A binder for this site on the Wadjet protein JetD C-terminal domain-containing protein from Corynebacterium must reconcile two kinds of chemistry. Aromatic and aliphatic side chains, which favor burial, lie alongside acidic and basic ones, which are costly to take out of water without a polar partner. The binder is a 117-residue nanobody, and both chains are numbered sequentially, without an antibody scheme. All structures and binding effects described here are computational predictions, not measurements.

Target sequence: MSCTPTERHITYWGDLDAAGFAILNAVRAHFPHTTSLLMDTATVTEFQHLAVPDPGDGSAALTHLSTEEQRAYRLLFTACRLRIEQERIPFAHVNAVIHATLAAA

Starting nanobody: EVQLVESGGGLVQTGGSLRLSCTASGSISSIYRMGWYRQVPGTQYELVAGISSRGRTNYEDSVKGRFTISRDNAKNTLYLQMNSLKPEDTGMYYCAGFLGFLLLDSWGQGTQVTVSS

In the starting model, binder Arg33 forms salt bridges with target Asp15 and Glu87. The binder's framework residues Gln44, Tyr45 and Leu47 together meet target Trp13, Phe91, Asn95 and His99, while CDR3 lies against target Ile10, Thr11, Trp13 and Leu102. Each mutant is made from the parent, meaning the best design at that point, and every edit is in the binder.

Aspartate in place of Gly50, in CDR2, seems from the prediction to be unfavorable to binding. The glycine only grazes target Phe91, and the mutant cannot be placed reliably on the target. A carboxylate may be hard to accommodate beside that aromatic ring, where the parent has no side chain at all.

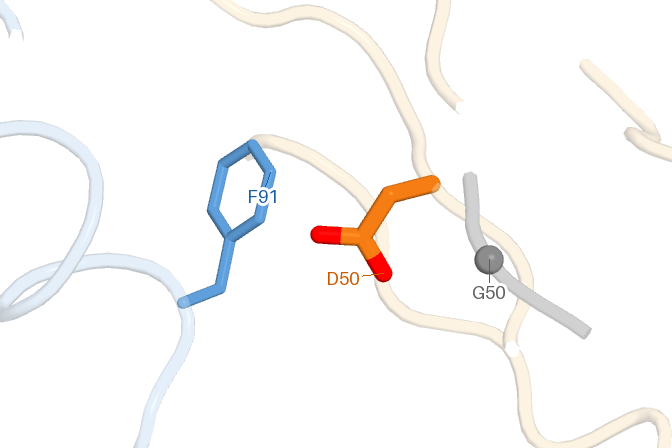
Aspartate in place of Gly50 near target Phe91, with the old residue gray, the new side chain orange and target residues blue. These views use one predicted model apiece and draw its polar contacts as dashes; the description keeps to bonds found in a majority of the models.

The computed call for aspartate in place of Gly50 together with valine in place of Phe101, in CDR3, is a loss of binding. In the parent these positions lightly touch target Phe91 and Thr11, respectively, and the mutant has no dependable pose. Because the aspartate is unfavorable alone, all that can be said of the valine is that it offers no rescue.

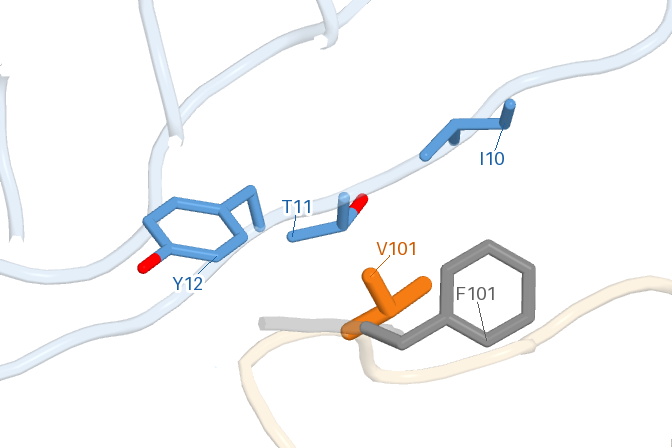
Valine in place of Phe101, shown with target Ile10, Thr11 and Tyr12.

For valine in place of Asn58, in CDR2, the predicted outcome is poorer engagement of the target. The asparagine hydrogen-bonds to the backbone of target Glu87 and rests against target Phe91. The mutant's placement is uncertain, but a valine side chain cannot make that bond, and its branching close to the backbone may fit badly.

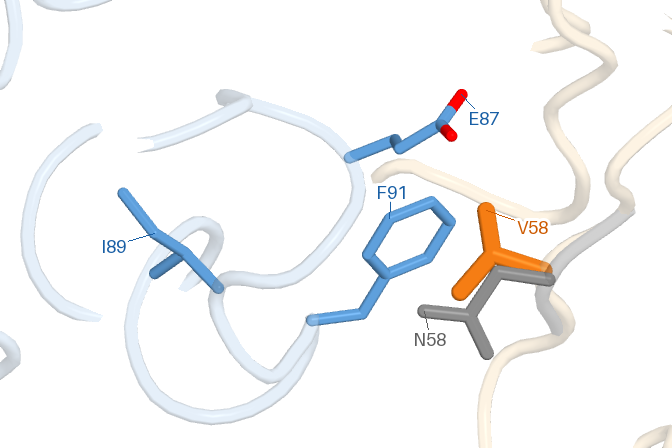
Valine in place of Asn58, laid onto the parent's pose, with target Glu87, Ile89 and Phe91.

Introducing glycine in place of Asn58 raises the binder's predicted affinity. Glycine gives up the hydrogen bond and only brushes target Glu87 and Phe91. Elsewhere, however, binder Arg33 now packs against target Trp13 and hydrogen-bonds to its backbone, and binder Arg56 reaches target Glu85. Removing the side chain plausibly lets these residues settle closer, which valine would not allow. This mutant becomes the parent.

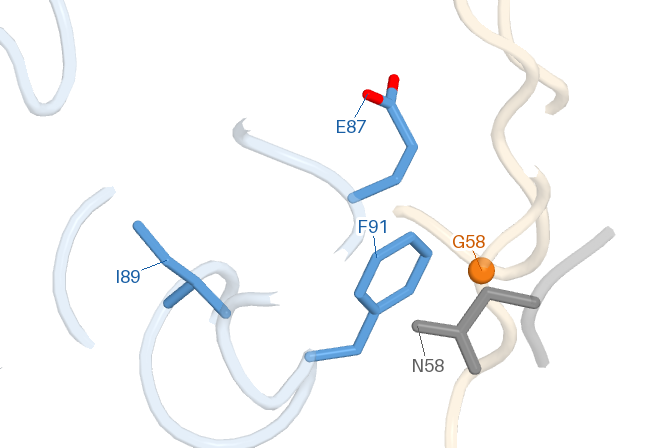
Glycine in place of Asn58, beside target Glu87, Ile89 and Phe91.

With lysine in place of Ser52 and phenylalanine in place of Gly58, both in CDR2, binding is expected to be reduced. Both positions gain contact: the lysine forms salt bridges with target Asp15 and Glu87, and the phenylalanine lies against target Glu87 and Phe91. Despite these and other gains, binder Arg33 loses its salt bridge to target Glu87 and its bond to the target Trp13 backbone, and binder Tyr45 loses its backbone bond to target His99. The new contacts appear to displace more useful ones.

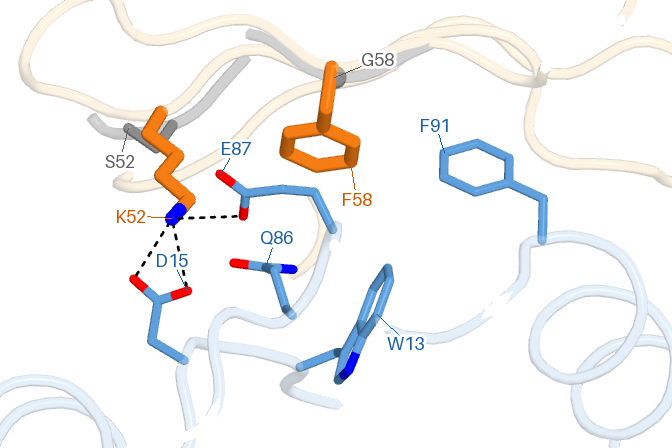
Lysine in place of Ser52 and phenylalanine in place of Gly58, with the parent laid onto the new pose, among target Trp13, Asp15, Gln86, Glu87 and Phe91.

The next mutant carries valine in place of Arg54, in CDR2, and tyrosine in place of Phe101. Predicted affinity is maintained. The valine ends a close approach to the like-charged target Arg83, along with the packing there. The pose shifts, and position 101 leaves target Ile10 and Val27 for a backbone pairing with target Trp13 and a hydrogen bond to target Glu87, while binder Arg33 loses its hold on that tryptophan. Gains and losses may cancel, and neither edit is kept.

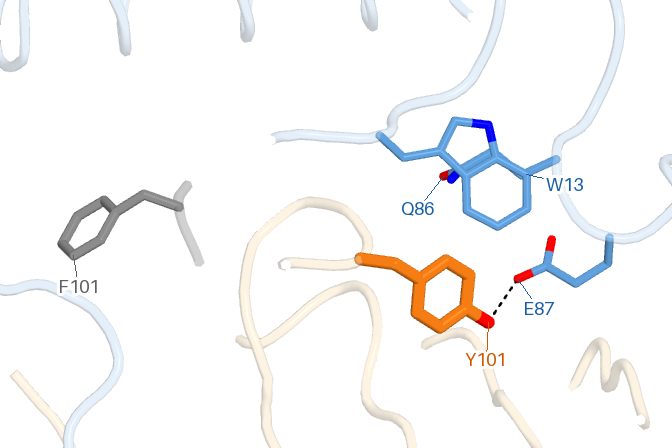
Tyrosine in place of Phe101, with the parent laid onto the new pose, near target Trp13, Gln86 and Glu87.

Histidine in place of both Arg33, in CDR1, and Arg56, in CDR2, appears strongly unfavorable to modelled binding. In the parent, Arg33 pairs with target Asp15 and Glu87, and Arg56 with target Glu85. The mutant yields no trustworthy pose. Histidine is shorter and mostly neutral, so it probably cannot sustain these salt bridges, although the loss cannot be divided between the two edits.

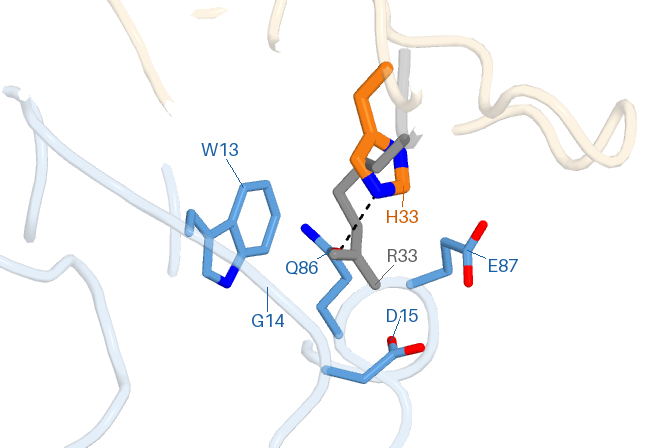
Histidine in place of Arg33, with target Trp13, Gly14, Asp15, Gln86 and Glu87.

The binding prediction for valine in place of Asp105, in CDR3, is a large loss. The aspartate has no persistent contact with the target, and the mutant's position is unresolved, so contacts do not explain the result. An effect on the shape or solvation of the loop is possible.

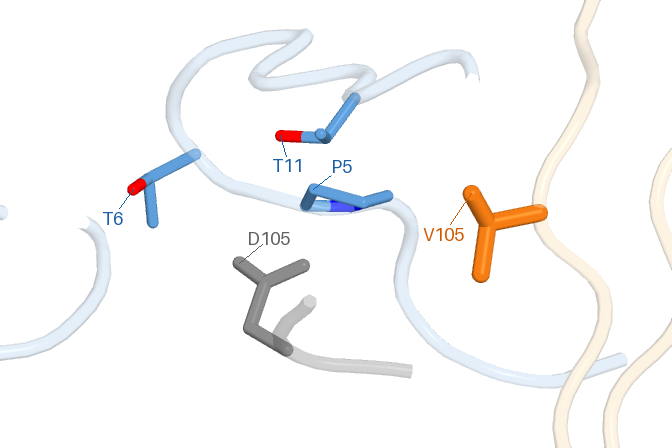
Valine in place of Asp105, laid onto the parent's pose, with target Pro5, Thr6 and Thr11.

The computed outcome of glutamate in place of Ser52 is a steep decline in engagement. The serine sits just within reach of target Glu87, and no reliable complex emerges for the mutant. A longer, negatively charged side chain would probably be repelled by this acidic part of the target.

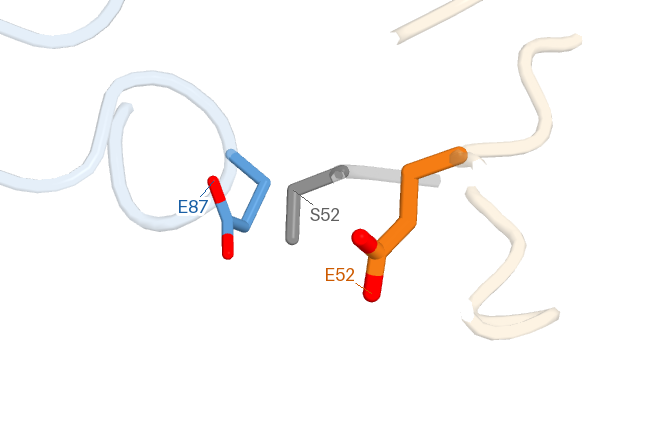
Glutamate in place of Ser52, beside target Glu87.

Introducing asparagine in place of Asp105 lowers predicted affinity. Whereas the aspartate has no lasting target partner, the asparagine skims target Glu7, a difference too small to explain the loss. The penalty is milder than with valine, which suggests that keeping the shape and polarity of aspartate helps but does not replace its charge.

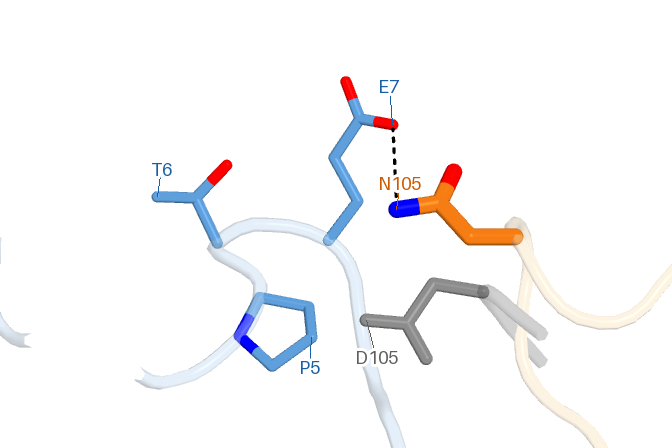
Asparagine in place of Asp105, with target Pro5, Thr6 and Glu7.

With phenylalanine in place of Ser30, in CDR1, and tyrosine in place of Phe98, in CDR3, modelled binding is reduced. The parent's Ser30 makes no consistent target contact, while its Phe98 leans on target Trp13. The mutant cannot be positioned with confidence, so the cost could come from an exposed ring at 30, an added hydroxyl at 98, or both.

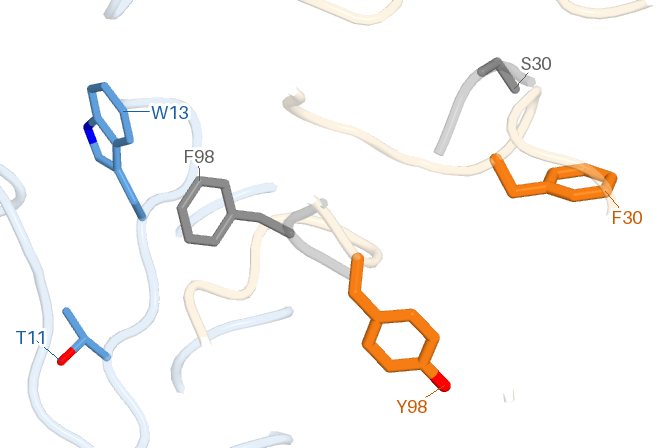
Tyrosine in place of Phe98 and phenylalanine in place of Ser30, with target Thr11 and Trp13.

Lysine in place of Ser52 is now tested alone. Predicted affinity is much worse. The serine's marginal contact with target Glu87 gives way to a complex with no well-defined arrangement, so the salt bridges seen when this lysine accompanied binder Phe58 cannot be assumed. Since glutamate also fares badly here, side-chain length may matter more than the sign of the charge.

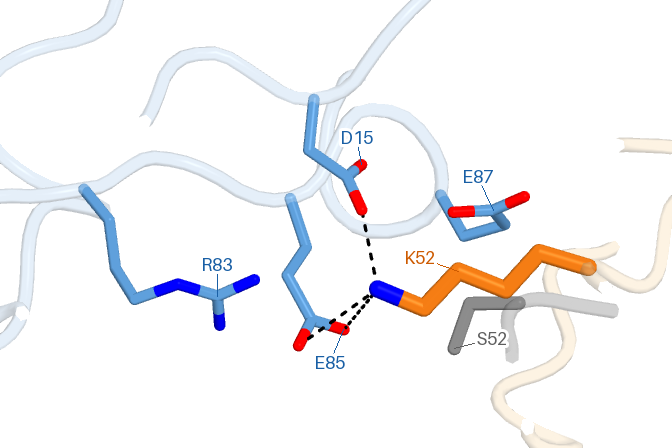
Lysine in place of Ser52, among target Asp15, Arg83, Glu85 and Glu87.

It seems that leucine in place of Gly58 is highly unfavorable to predicted binding. The glycine lies at the edge of contact with target Glu87 and Phe91, and the mutant has no credible pose. Taken with the asparagine, valine and phenylalanine variants, this suggests that leaving room here is worth more than covering the target's aromatic ring.

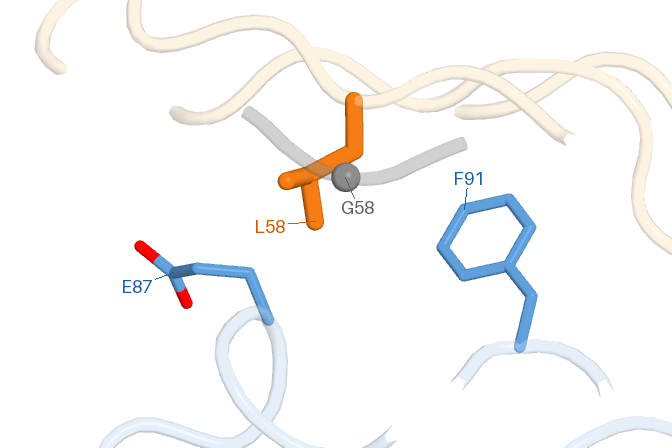
Leucine in place of Gly58, beside target Glu87 and Phe91.

The computed call for aspartate in place of Phe98 with asparagine in place of Leu104, both in CDR3, is a large gain in binding. Where the phenylalanine simply rests on target Trp13, the aspartate pairs backbone to backbone with that residue, and also hydrogen-bonds to and packs against target Tyr12. Position 104 gives up its contact with target Leu102 and only grazes target His9 and Ile10. Binder Arg33 gains target Gly14 and binder Gln44 gains target Leu102, while the binder's own Leu102 loses its backbone bond to target Thr11. CDR3 appears to find a better alignment along this target loop, although neither edit can be credited alone. Both are carried forward in the new parent.

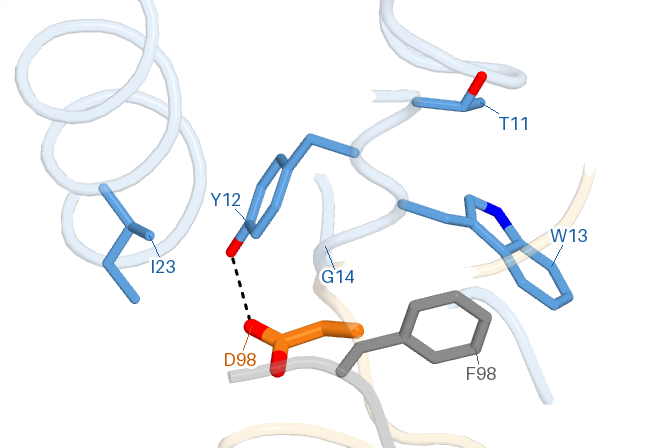
Aspartate in place of Phe98, with target Thr11, Tyr12, Trp13, Gly14 and Ile23.

For asparagine in place of Ile51, in CDR2, with methionine in place of Asp98, the expected outcome is a loss of engagement. Position 51 is only faintly in touch with target Glu87 either way. The methionine lies against target Tyr12 and Trp13 but lacks the aspartate's hydrogen bonds, and the contacts just gained by binder Arg33 and Gln44 disappear. This fits a preference for polar bonding at 98, though the edit at 51 may also contribute.

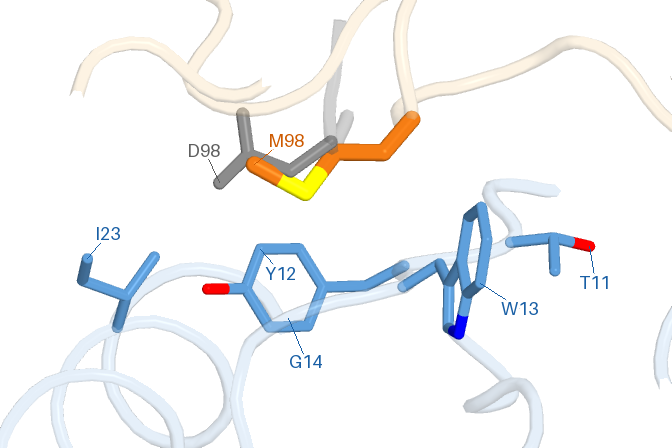
Methionine in place of Asp98, with target Thr11, Tyr12, Trp13, Gly14 and Ile23.

Introducing asparagine in place of Gly50 sharply lowers computed affinity. The asparagine presses on target Phe91, which the glycine hardly reaches. However, binder Asp98 loses its backbone bond to target Trp13, and binder Tyr32 and Arg33 part from target Ile23 and Gly14, respectively. As both aspartate and neutral asparagine are unfavorable here, added bulk probably props the surfaces apart.

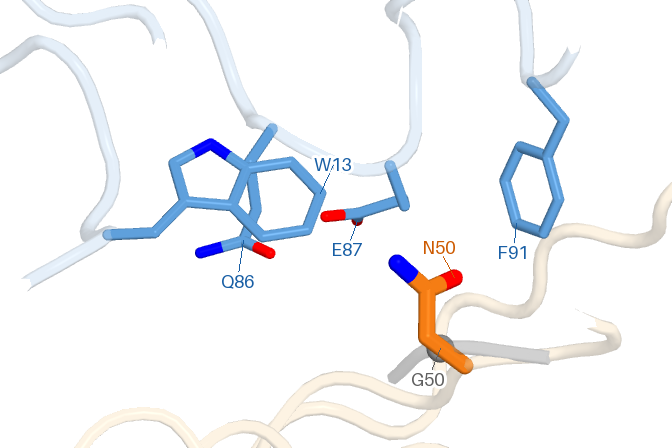
Asparagine in place of Gly50, among target Trp13, Gln86, Glu87 and Phe91.

With histidine in place of Tyr59, in CDR2, binding is predicted to be enhanced. Either residue makes only glancing contact with target Phe91, and no contact is gained or lost elsewhere, so the interface offers no explanation. This mutant becomes the parent.

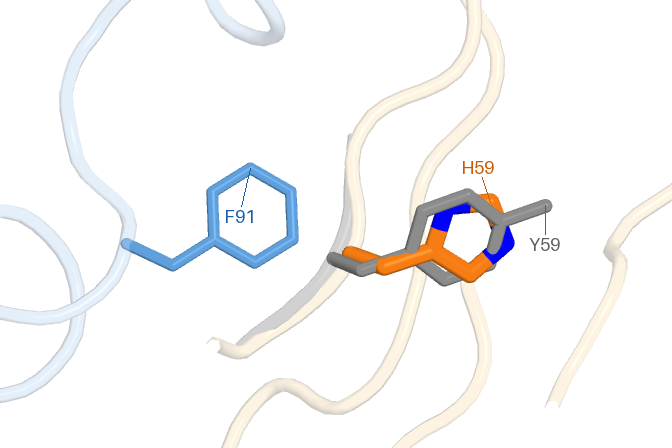
Histidine in place of Tyr59, near target Phe91.

Another mutant carries isoleucine in place of Leu99, in CDR3. Modelled affinity is about the same. Both isomers nestle against target Tyr12 and Val27, suggesting that this hydrophobic patch accepts either pattern of branching. The parent keeps its leucine.

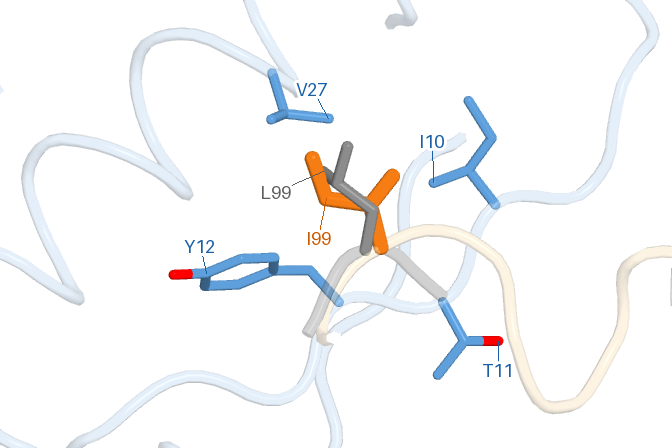
Isoleucine in place of Leu99, with target Ile10, Thr11, Tyr12 and Val27.

Isoleucine in place of Asp105 seems, by computation, very unfavorable to binding. In this parent the aspartate brushes target His9, whereas the isoleucine has no regular target contact. Over in CDR1, binder Tyr32 loses its hydrogen bond to target Asp17 and its packing against target Asp17 and Ala19. Alongside the valine and asparagine results, this points to an indirect role for the aspartate, perhaps in holding the binding loops in position.

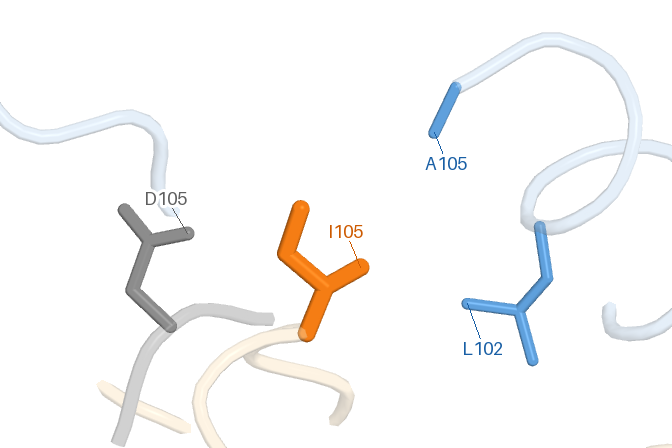
Isoleucine in place of Asp105, with the parent laid onto the new pose, and target Leu102 and Ala105.

The best design overall carries glycine in place of Asn58, histidine in place of Tyr59, aspartate in place of Phe98 and asparagine in place of Leu104. Its predicted binding is far better than that of the starting nanobody, and its interface is modelled with moderate confidence.

Final nanobody: EVQLVESGGGLVQTGGSLRLSCTASGSISSIYRMGWYRQVPGTQYELVAGISSRGRTGHEDSVKGRFTISRDNAKNTLYLQMNSLKPEDTGMYYCAGDLGFLLNDSWGQGTQVTVSS

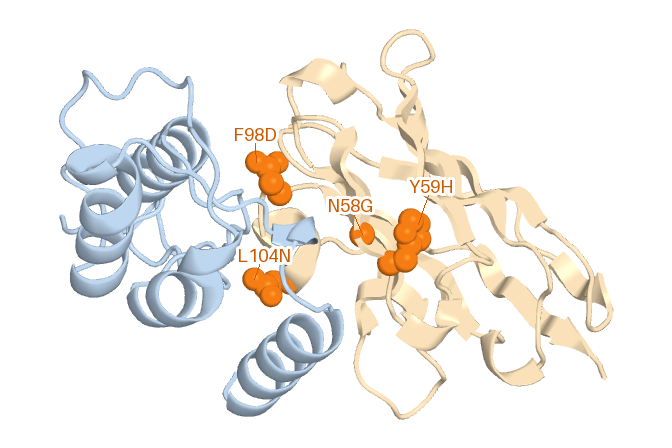
The whole final complex, with the target pale blue, the binder pale orange and the side chains that differ from the start as orange spheres.

The predictions favor a binder that meets the target's acidic residues with well-placed arginines: Arg33 for target Asp15 and Glu87, and Arg56 for target Glu85. They also favor a CDR3 that hydrogen-bonds along the target backbone, through binder Asp98 to target Trp13 and binder Gly100 to target Thr11. Short polar residues at 98 and 104 do better, as a pair, than large hydrophobic ones, while position 99 takes leucine or isoleucine against target Tyr12 and Val27. Around this core, binder Tyr32 bonds to target Asp17, and framework Gln44, Tyr45 and Leu47 cover the target's helical surface from Phe91 to Leu102, although no mutant tests these binder residues.

In CDR2 the models prefer room, with glycine at 50 and 58 and a small serine at 52. Histidine at 59 and aspartate at 105 are favored for reasons that their direct contacts do not reveal. The predictions argue against bulk facing target Phe91 from positions 50 and 58, long charged side chains at 52, replacing the arginines at 33 and 56 together, and removing the charge at 105, especially with a branched hydrophobic residue. A new local contact is best weighed against what it displaces across the rest of the interface.